Side-chain swaps in a minibinder against a Polyphaga protein

The target is an NAD(P)-binding domain-containing protein from Polyphaga.

Target sequence: MEKIVIFGSTGNTGICAVEAGVQKGLNVRAFVRDPTKLPDHLRNSVEVVKGDVLNYTDVHNAIKNVSAVVVVLGTRKDLSATTMLSDGMKNIIKAMTKENVQIVSVCLSAFLFCAPEQVPKIFCKINEDHQREFDVLQESGLNYIAVFPPHISDDKGTTCEVNHGSLPPGGKMVSKHDLGKFLIDSLTQPEHYGKICGIVTKY

Starting binder sequence: MTQSEVILLMAIRDLLEEYEAERDEGDDGGSSVYSEEQKEIIDALFDAYEQYQETGDENEFLREIIAILR

Every structure and effect on binding described here is a computed estimate, presumably reasonable but not measured.

Round 1. The swaps are Val6 to Lys and Ala11 to Asp, both in the binder's first helix. Predicted binding is far weaker, and the variant cannot be placed reliably on the target. Originally, Val6 rests against target Lys172, and Ala11 against target Phe111 and Phe123. A positive charge beside lysine and a carboxylate against aromatic rings are both plausible causes. The starting design remains the running best.

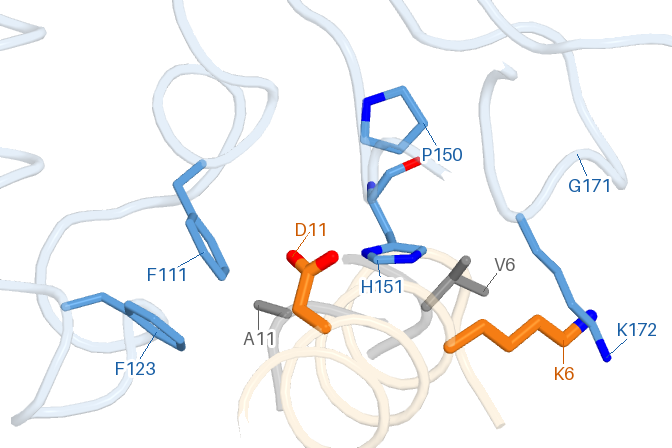
Ala11 to Asp and Val6 to Lys near target Phe111, Phe123 and Lys172, with old side chains gray, new ones orange and target residues blue. These views use one predicted model apiece and draw its polar contacts as dashes; a bond that most other predictions lack is treated as absent in the text.

Round 2. Ser4 to Val in helix 1, Gln38 to Asp in helix 2 and Arg70 to Gln at the C-terminus are together favored by the calculation. Ser4 hydrogen-bonds to target Gln118, whereas valine lies against both Gln118 and Cys114, so added nonpolar contact may outweigh the lost bond. Position 38 keeps touching target Ile122, position 70 has no lasting contact, and binder Glu18 gains a salt bridge to target Lys77. All three swaps carry forward.

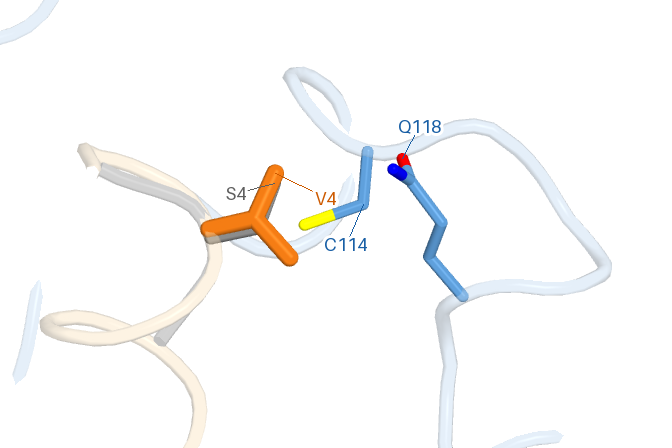
Ser4 to Val beside target Cys114 and Gln118.

Round 3. Met10 to Gln and Ile12 to Val in helix 1, with Leu69 to Val in helix 3, give a poorer predicted binder. Gln10 still meets target His151 and Lys172, and Val69 still meets target Pro120, but Val12 only grazes target Phe123. The salt bridge from Glu18 to target Lys77 also disappears. Each swap reduces hydrophobic surface, and the losses may add up. None is kept.

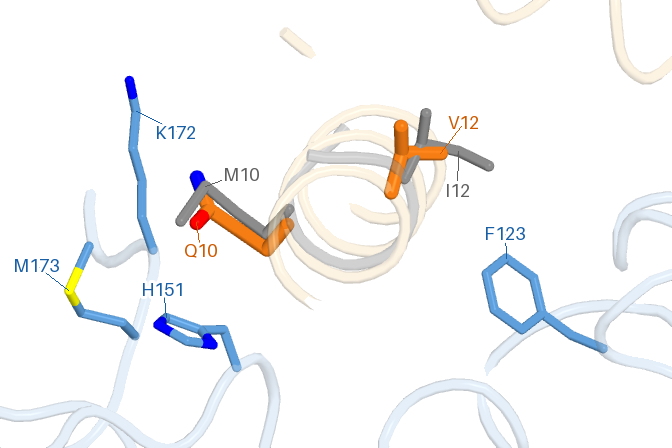
Met10 to Gln and Ile12 to Val with target Phe123, His151, Lys172 and Met173.

Round 4. With Asp38 to Thr in helix 2 and Glu58 to Tyr in helix 3, the design underperforms badly in silico. No dependable complex emerges. In the running best, Asp38 touches target Ile122 and Glu58 forms a salt bridge with target Lys172. Neutral tyrosine cannot replace that charge pair, which is a likely cost, although Thr38 may contribute. Both swaps are dropped.

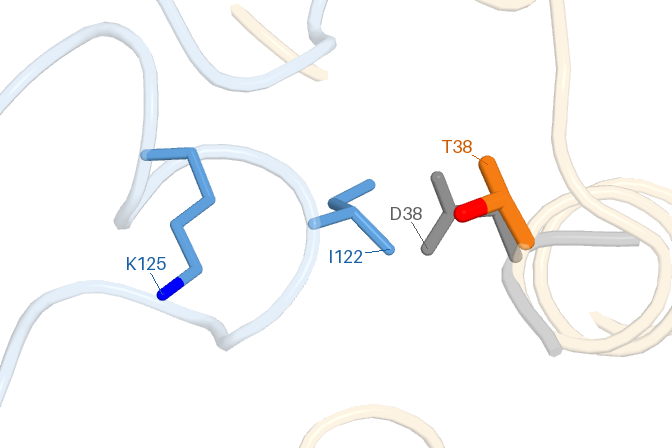
Asp38 to Thr near target Ile122 and Lys125.

Round 5. Ile12 to Leu and Asp38 to Lys are computed to be highly unfavorable. The old side chains contact target Phe123 and Ile122, respectively, but the variant's placement is too uncertain to assign new contacts. Reversing the charge near target Lys125 could cause repulsion, though the change in branching at position 12 cannot be excluded. The running best stands.

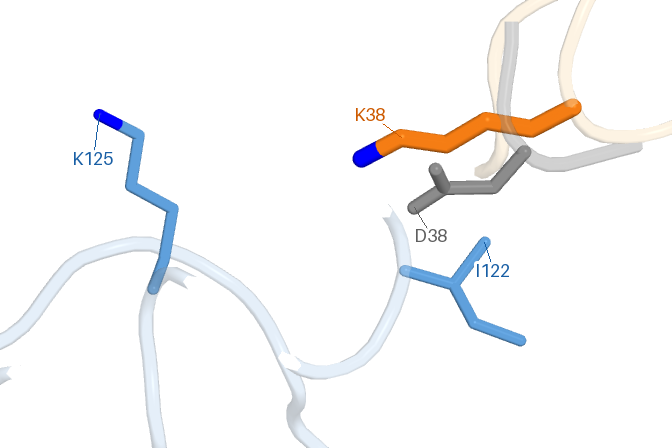
Asp38 to Lys near target Ile122 and Lys125.

Round 6. This round combines Met10 to Asp, Val33 to Tyr in the loop after helix 1, and Leu69 to Tyr. The calculation strongly disfavors it and finds no convincing bound arrangement. Aspartate removes the long, flexible chain that lies against target His151 and Lys172. The tyrosines add bulk where Val33 brushes target Lys77 and Leu69 meets target Pro120. Any of these could spoil the fit, and all are discarded.

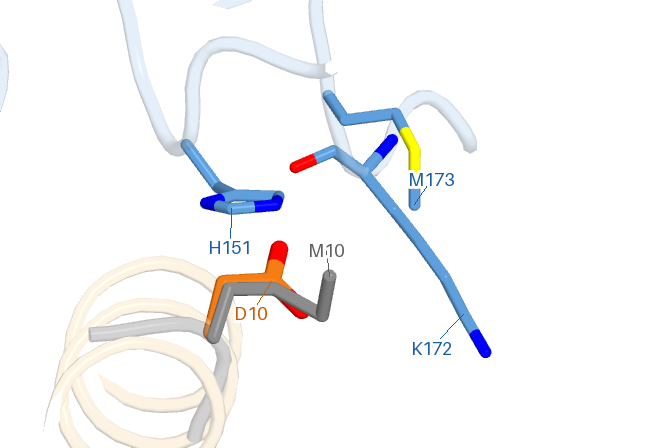
Met10 to Asp with target His151, Lys172 and Met173.

Round 7. Leu8 to Ile and Ile12 to Thr, both in helix 1, make predicted binding stronger. Ile8 keeps the contact with target Pro120, while Thr12 hardly reaches target Phe123, which isoleucine touched. Binder Val33 picks up target Asp78, and Glu18 loses its salt bridge to target Lys77. These contacts do not readily explain the gain. They do suggest that neither a large residue at position 12 nor that salt bridge is essential, making positions 10 and 69 likelier causes in round 3. This variant becomes the running best.

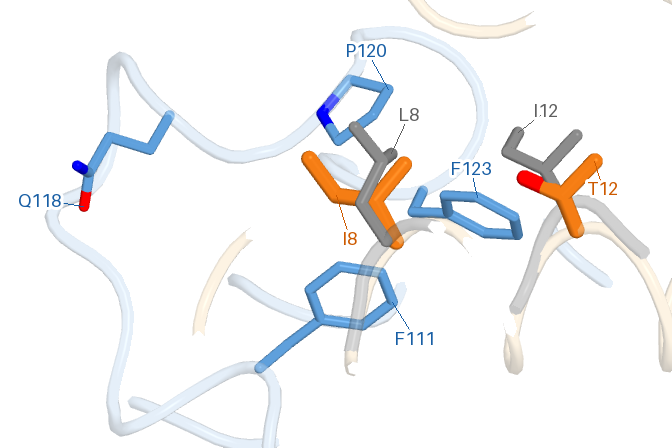
Leu8 to Ile and Ile12 to Thr among target Phe111, Gln118, Pro120 and Phe123.

Round 8. Gln3 to Phe, Val4 to Ala and Met10 to Asp, all in helix 1, yield a much poorer predicted binder. Phe3 stays against target Phe113 and Leu167 but loses target Ser166 and the hydrogen bond to the Leu167 backbone. Ala4 no longer reaches target Cys114, and Asp10 keeps target His151 while giving up Lys172 and Met173. Binder Val6 and Ile7 also lose contacts. This loosening apparently outweighs new contacts at binder Glu18 and Ile41, and the swaps are dropped.

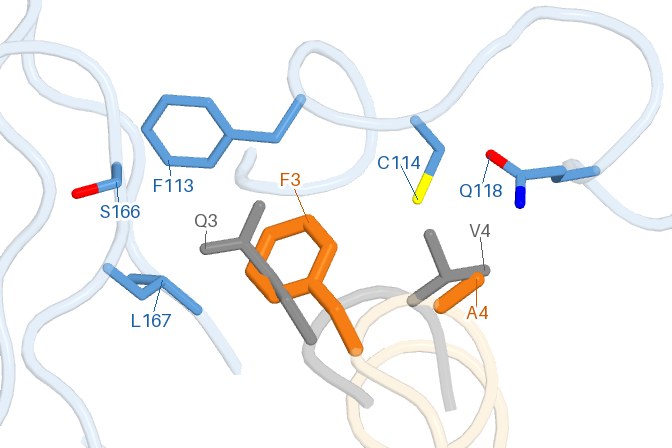
Gln3 to Phe and Val4 to Ala with target Phe113, Cys114, Gln118 and Leu167.

Round 9. A variant carrying Tyr34 to Trp in the loop, plus Ile41 to Val and Phe46 to Tyr in helix 2, outperforms the running best in silico. Trp34 retains tyrosine's contact with target Leu79 and adds a hydrogen bond to the backbone of target Lys77, presumably through its indole NH. Val41 settles against target Ile122, which isoleucine only skimmed, and binder Leu15 now reaches Leu79 too. Position 46 makes no steady contact, so the other swaps are likelier sources of the gain, though neither is tested alone. All three are kept.

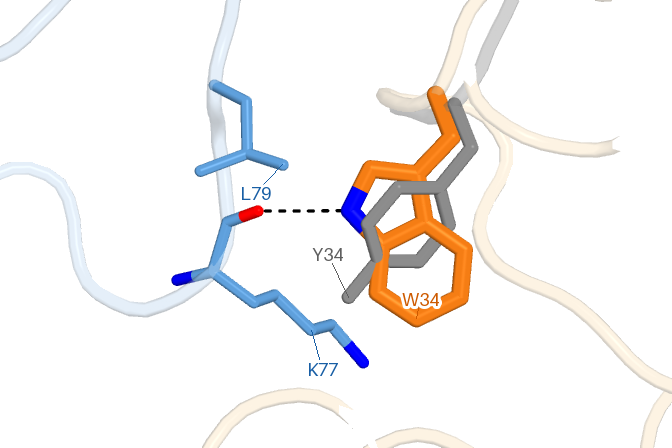
Tyr34 to Trp beside target Lys77 and Leu79.

Round 10. After Val4 to His and Glu58 to Ser, predicted binding is much weaker. His4 touches target Gln118 but not Cys114, and binder Ile7 loses target Phe113 and Cys114. Short, neutral Ser58 forfeits the salt bridge to target Lys172. Both disturbed nonpolar packing and the missing charge pair may matter. The running best is unchanged.

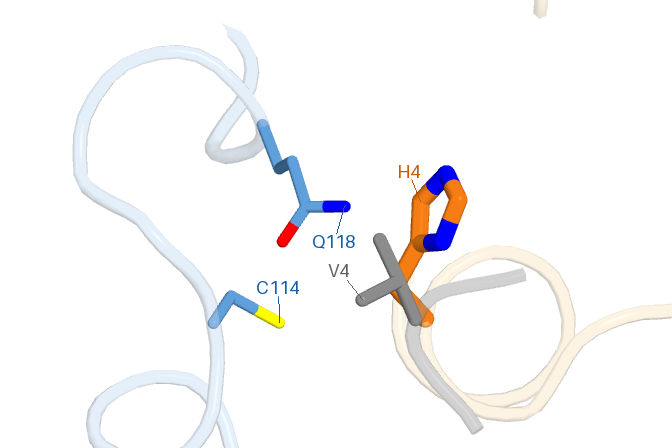
Val4 to His beside target Cys114 and Gln118.

Round 11. Gln3 to Gly and Val41 to Leu are heavily disfavored by the calculation. Glycine gives up contact with target Phe113 and Leu167, including the backbone hydrogen bond, and binder Ile7 also parts from Phe113. Leu41 keeps target Ile122 and adds Lys121. Since the losses cluster in helix 1, which glycine may also destabilize, position 3 is the more probable cause. Neither swap is retained.

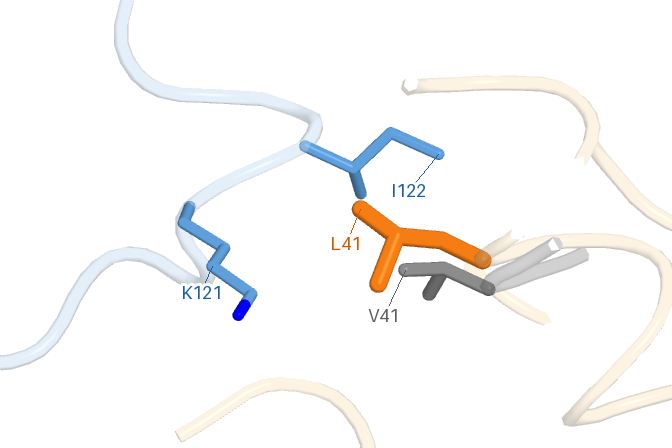
Val41 to Leu beside target Lys121 and Ile122.

Round 12. Arg13 to Ile in helix 1 and Gln51 to Lys in helix 2 leave predicted binding about the same. Neither position engages the target consistently before or after, which probably explains the tolerance. A salt bridge appears between binder Glu37 and target Lys121 without evident benefit. The running best stays.

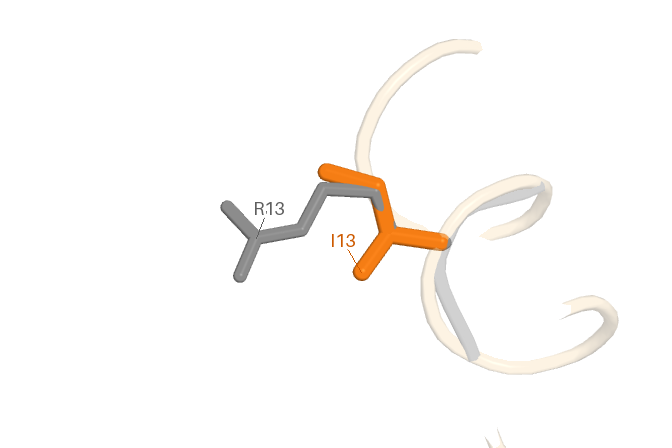
Arg13 to Ile, with no target residue near enough to be drawn.

Round 13. Val6 to Ile and Glu18 to Ala, both in helix 1, are computed to be roughly neutral. Isoleucine lies against target Lys172 as valine does. Ala18 touches target Lys77 in place of the salt bridge that Glu18 now makes with target Arg76. That bridge seems dispensable, consistent with Glu18 changing partners between designs. The swaps are not adopted.

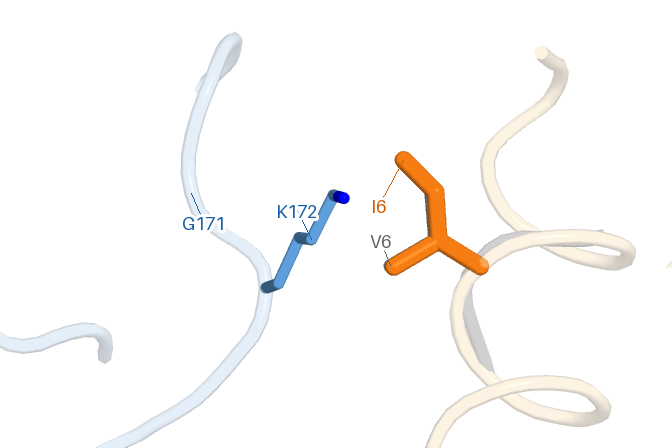
Val6 to Ile beside target Gly171 and Lys172.

Round 14. Leu15 to Asp in helix 1 and Val33 to Trp in the loop produce a far poorer predicted binder, with no trustworthy position on the target. Leu15 spans target Leu79 and Phe123, a nonpolar setting where a carboxylate would probably shed water without compensation. Tryptophan may also be too large where Val33 meets target Lys77 and Asp78. Both swaps are rejected.

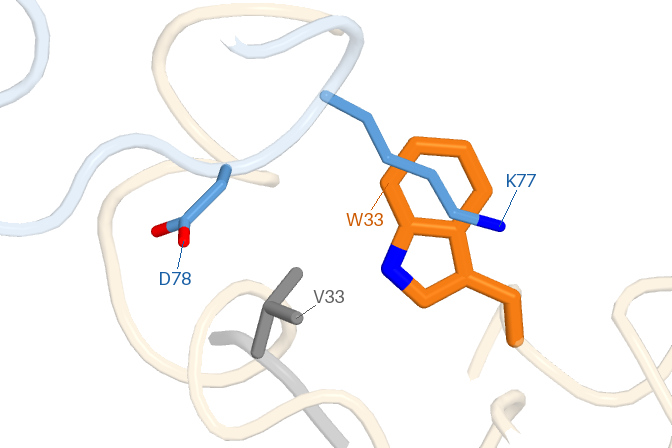
Val33 to Trp near target Lys77 and Asp78, with the variant laid onto the earlier design's pose.

Round 15. The set Val6 to Ile, Glu20 to Asp and Val33 to Gln underperforms in silico. Ile6 still touches target Lys172 and is tolerated in round 13, while position 20, in helix 1, has no steady contact. Gln33 loses target Lys77 and scarcely meets Asp78, and neighboring binder Trp34 loses its hydrogen bond. A disturbed loop is the likeliest explanation, although aspartate is also a poorer helix former than glutamate. The running best holds.

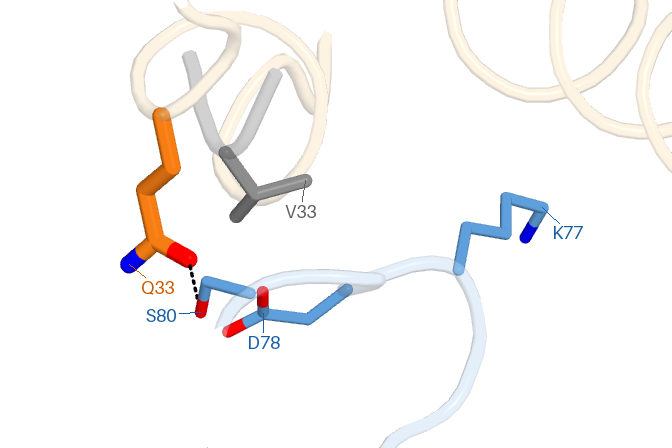
Val33 to Gln near target Lys77, Asp78 and Ser80.

Round 16. Ile8 to Leu and Glu22 to Ala in helix 1, together with Glu58 to Trp, are computed to be very unfavorable. The salt bridges from Glu22 to target Lys77 and from Glu58 to target Lys172 vanish, and Leu8 nearly loses target Pro120. Helix 1 gains some contacts, but Val4 separates from target Cys114 and Gln118. Because earlier designs accommodate Leu8, the lost charge pairs probably account for much of the decline. Nothing carries forward.

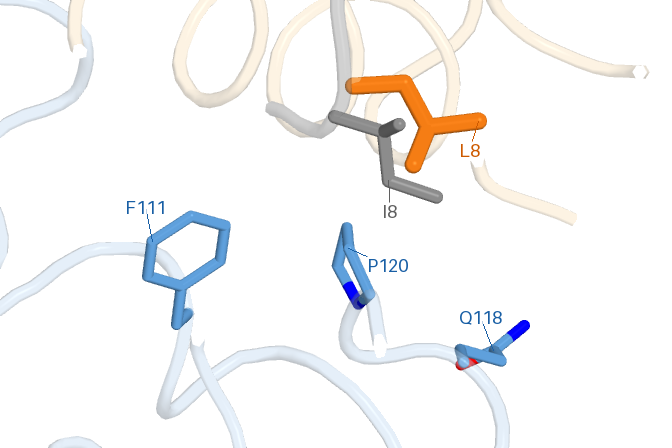
Ile8 to Leu among target Phe111, Gln118 and Pro120.

The best design overall comes from round 9 and is a far better predicted binder than the start, with a confidently modelled interface. It carries Ser4 to Val, Leu8 to Ile, Ile12 to Thr, Tyr34 to Trp, Gln38 to Asp, Ile41 to Val, Phe46 to Tyr and Arg70 to Gln.

Final binder sequence: MTQVEVIILMATRDLLEEYEAERDEGDDGGSSVWSEEDKEVIDALYDAYEQYQETGDENEFLREIIAILQ

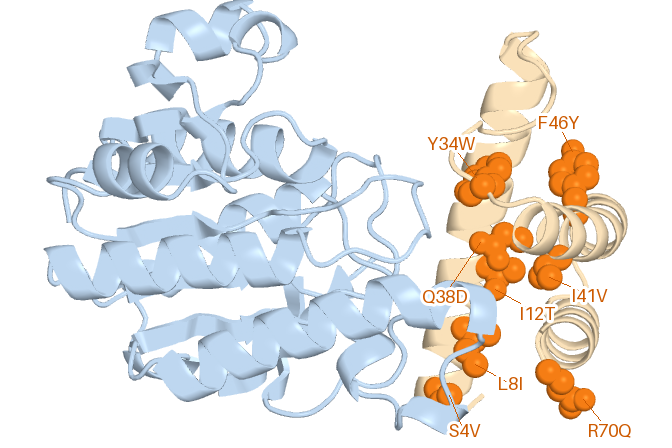
The final complex, with the target pale blue, the binder pale orange and side chains that differ from the start as orange spheres.

Against this target, the predictions favor a largely nonpolar face on binder helix 1. Ile7 lies in the target patch around Phe111, Phe113 and Leu167, flanked by Val4 at target Cys114 and Ile8 at target Pro120. Small Ala11 and larger Leu15 cover target Phe123, and flexible Met10 reaches target His151 and Met173. Beyond that helix, the favored design sets compact Val33 against target Lys77 and Asp78, Asp38 and Val41 against target Ile122, and Leu69 against target Pro120.

Around this core, the predictions favor hydrogen bonds from Gln3 and Trp34 to the target backbone, and acidic side chains at binder positions 58 and 22 facing target Lys172 and Lys77. Every variant lacking Glu58 is predicted to bind far more weakly, whereas binder positions 13, 18 and 51 appear tolerant. Because swaps always come in groups, each preference is an inference. With that caution, the calculations argue against aspartate at binder positions 10, 11 and 15, bulky or polar replacements for Val33, lysine or threonine at position 38, and the loss of Gln3 or Glu58.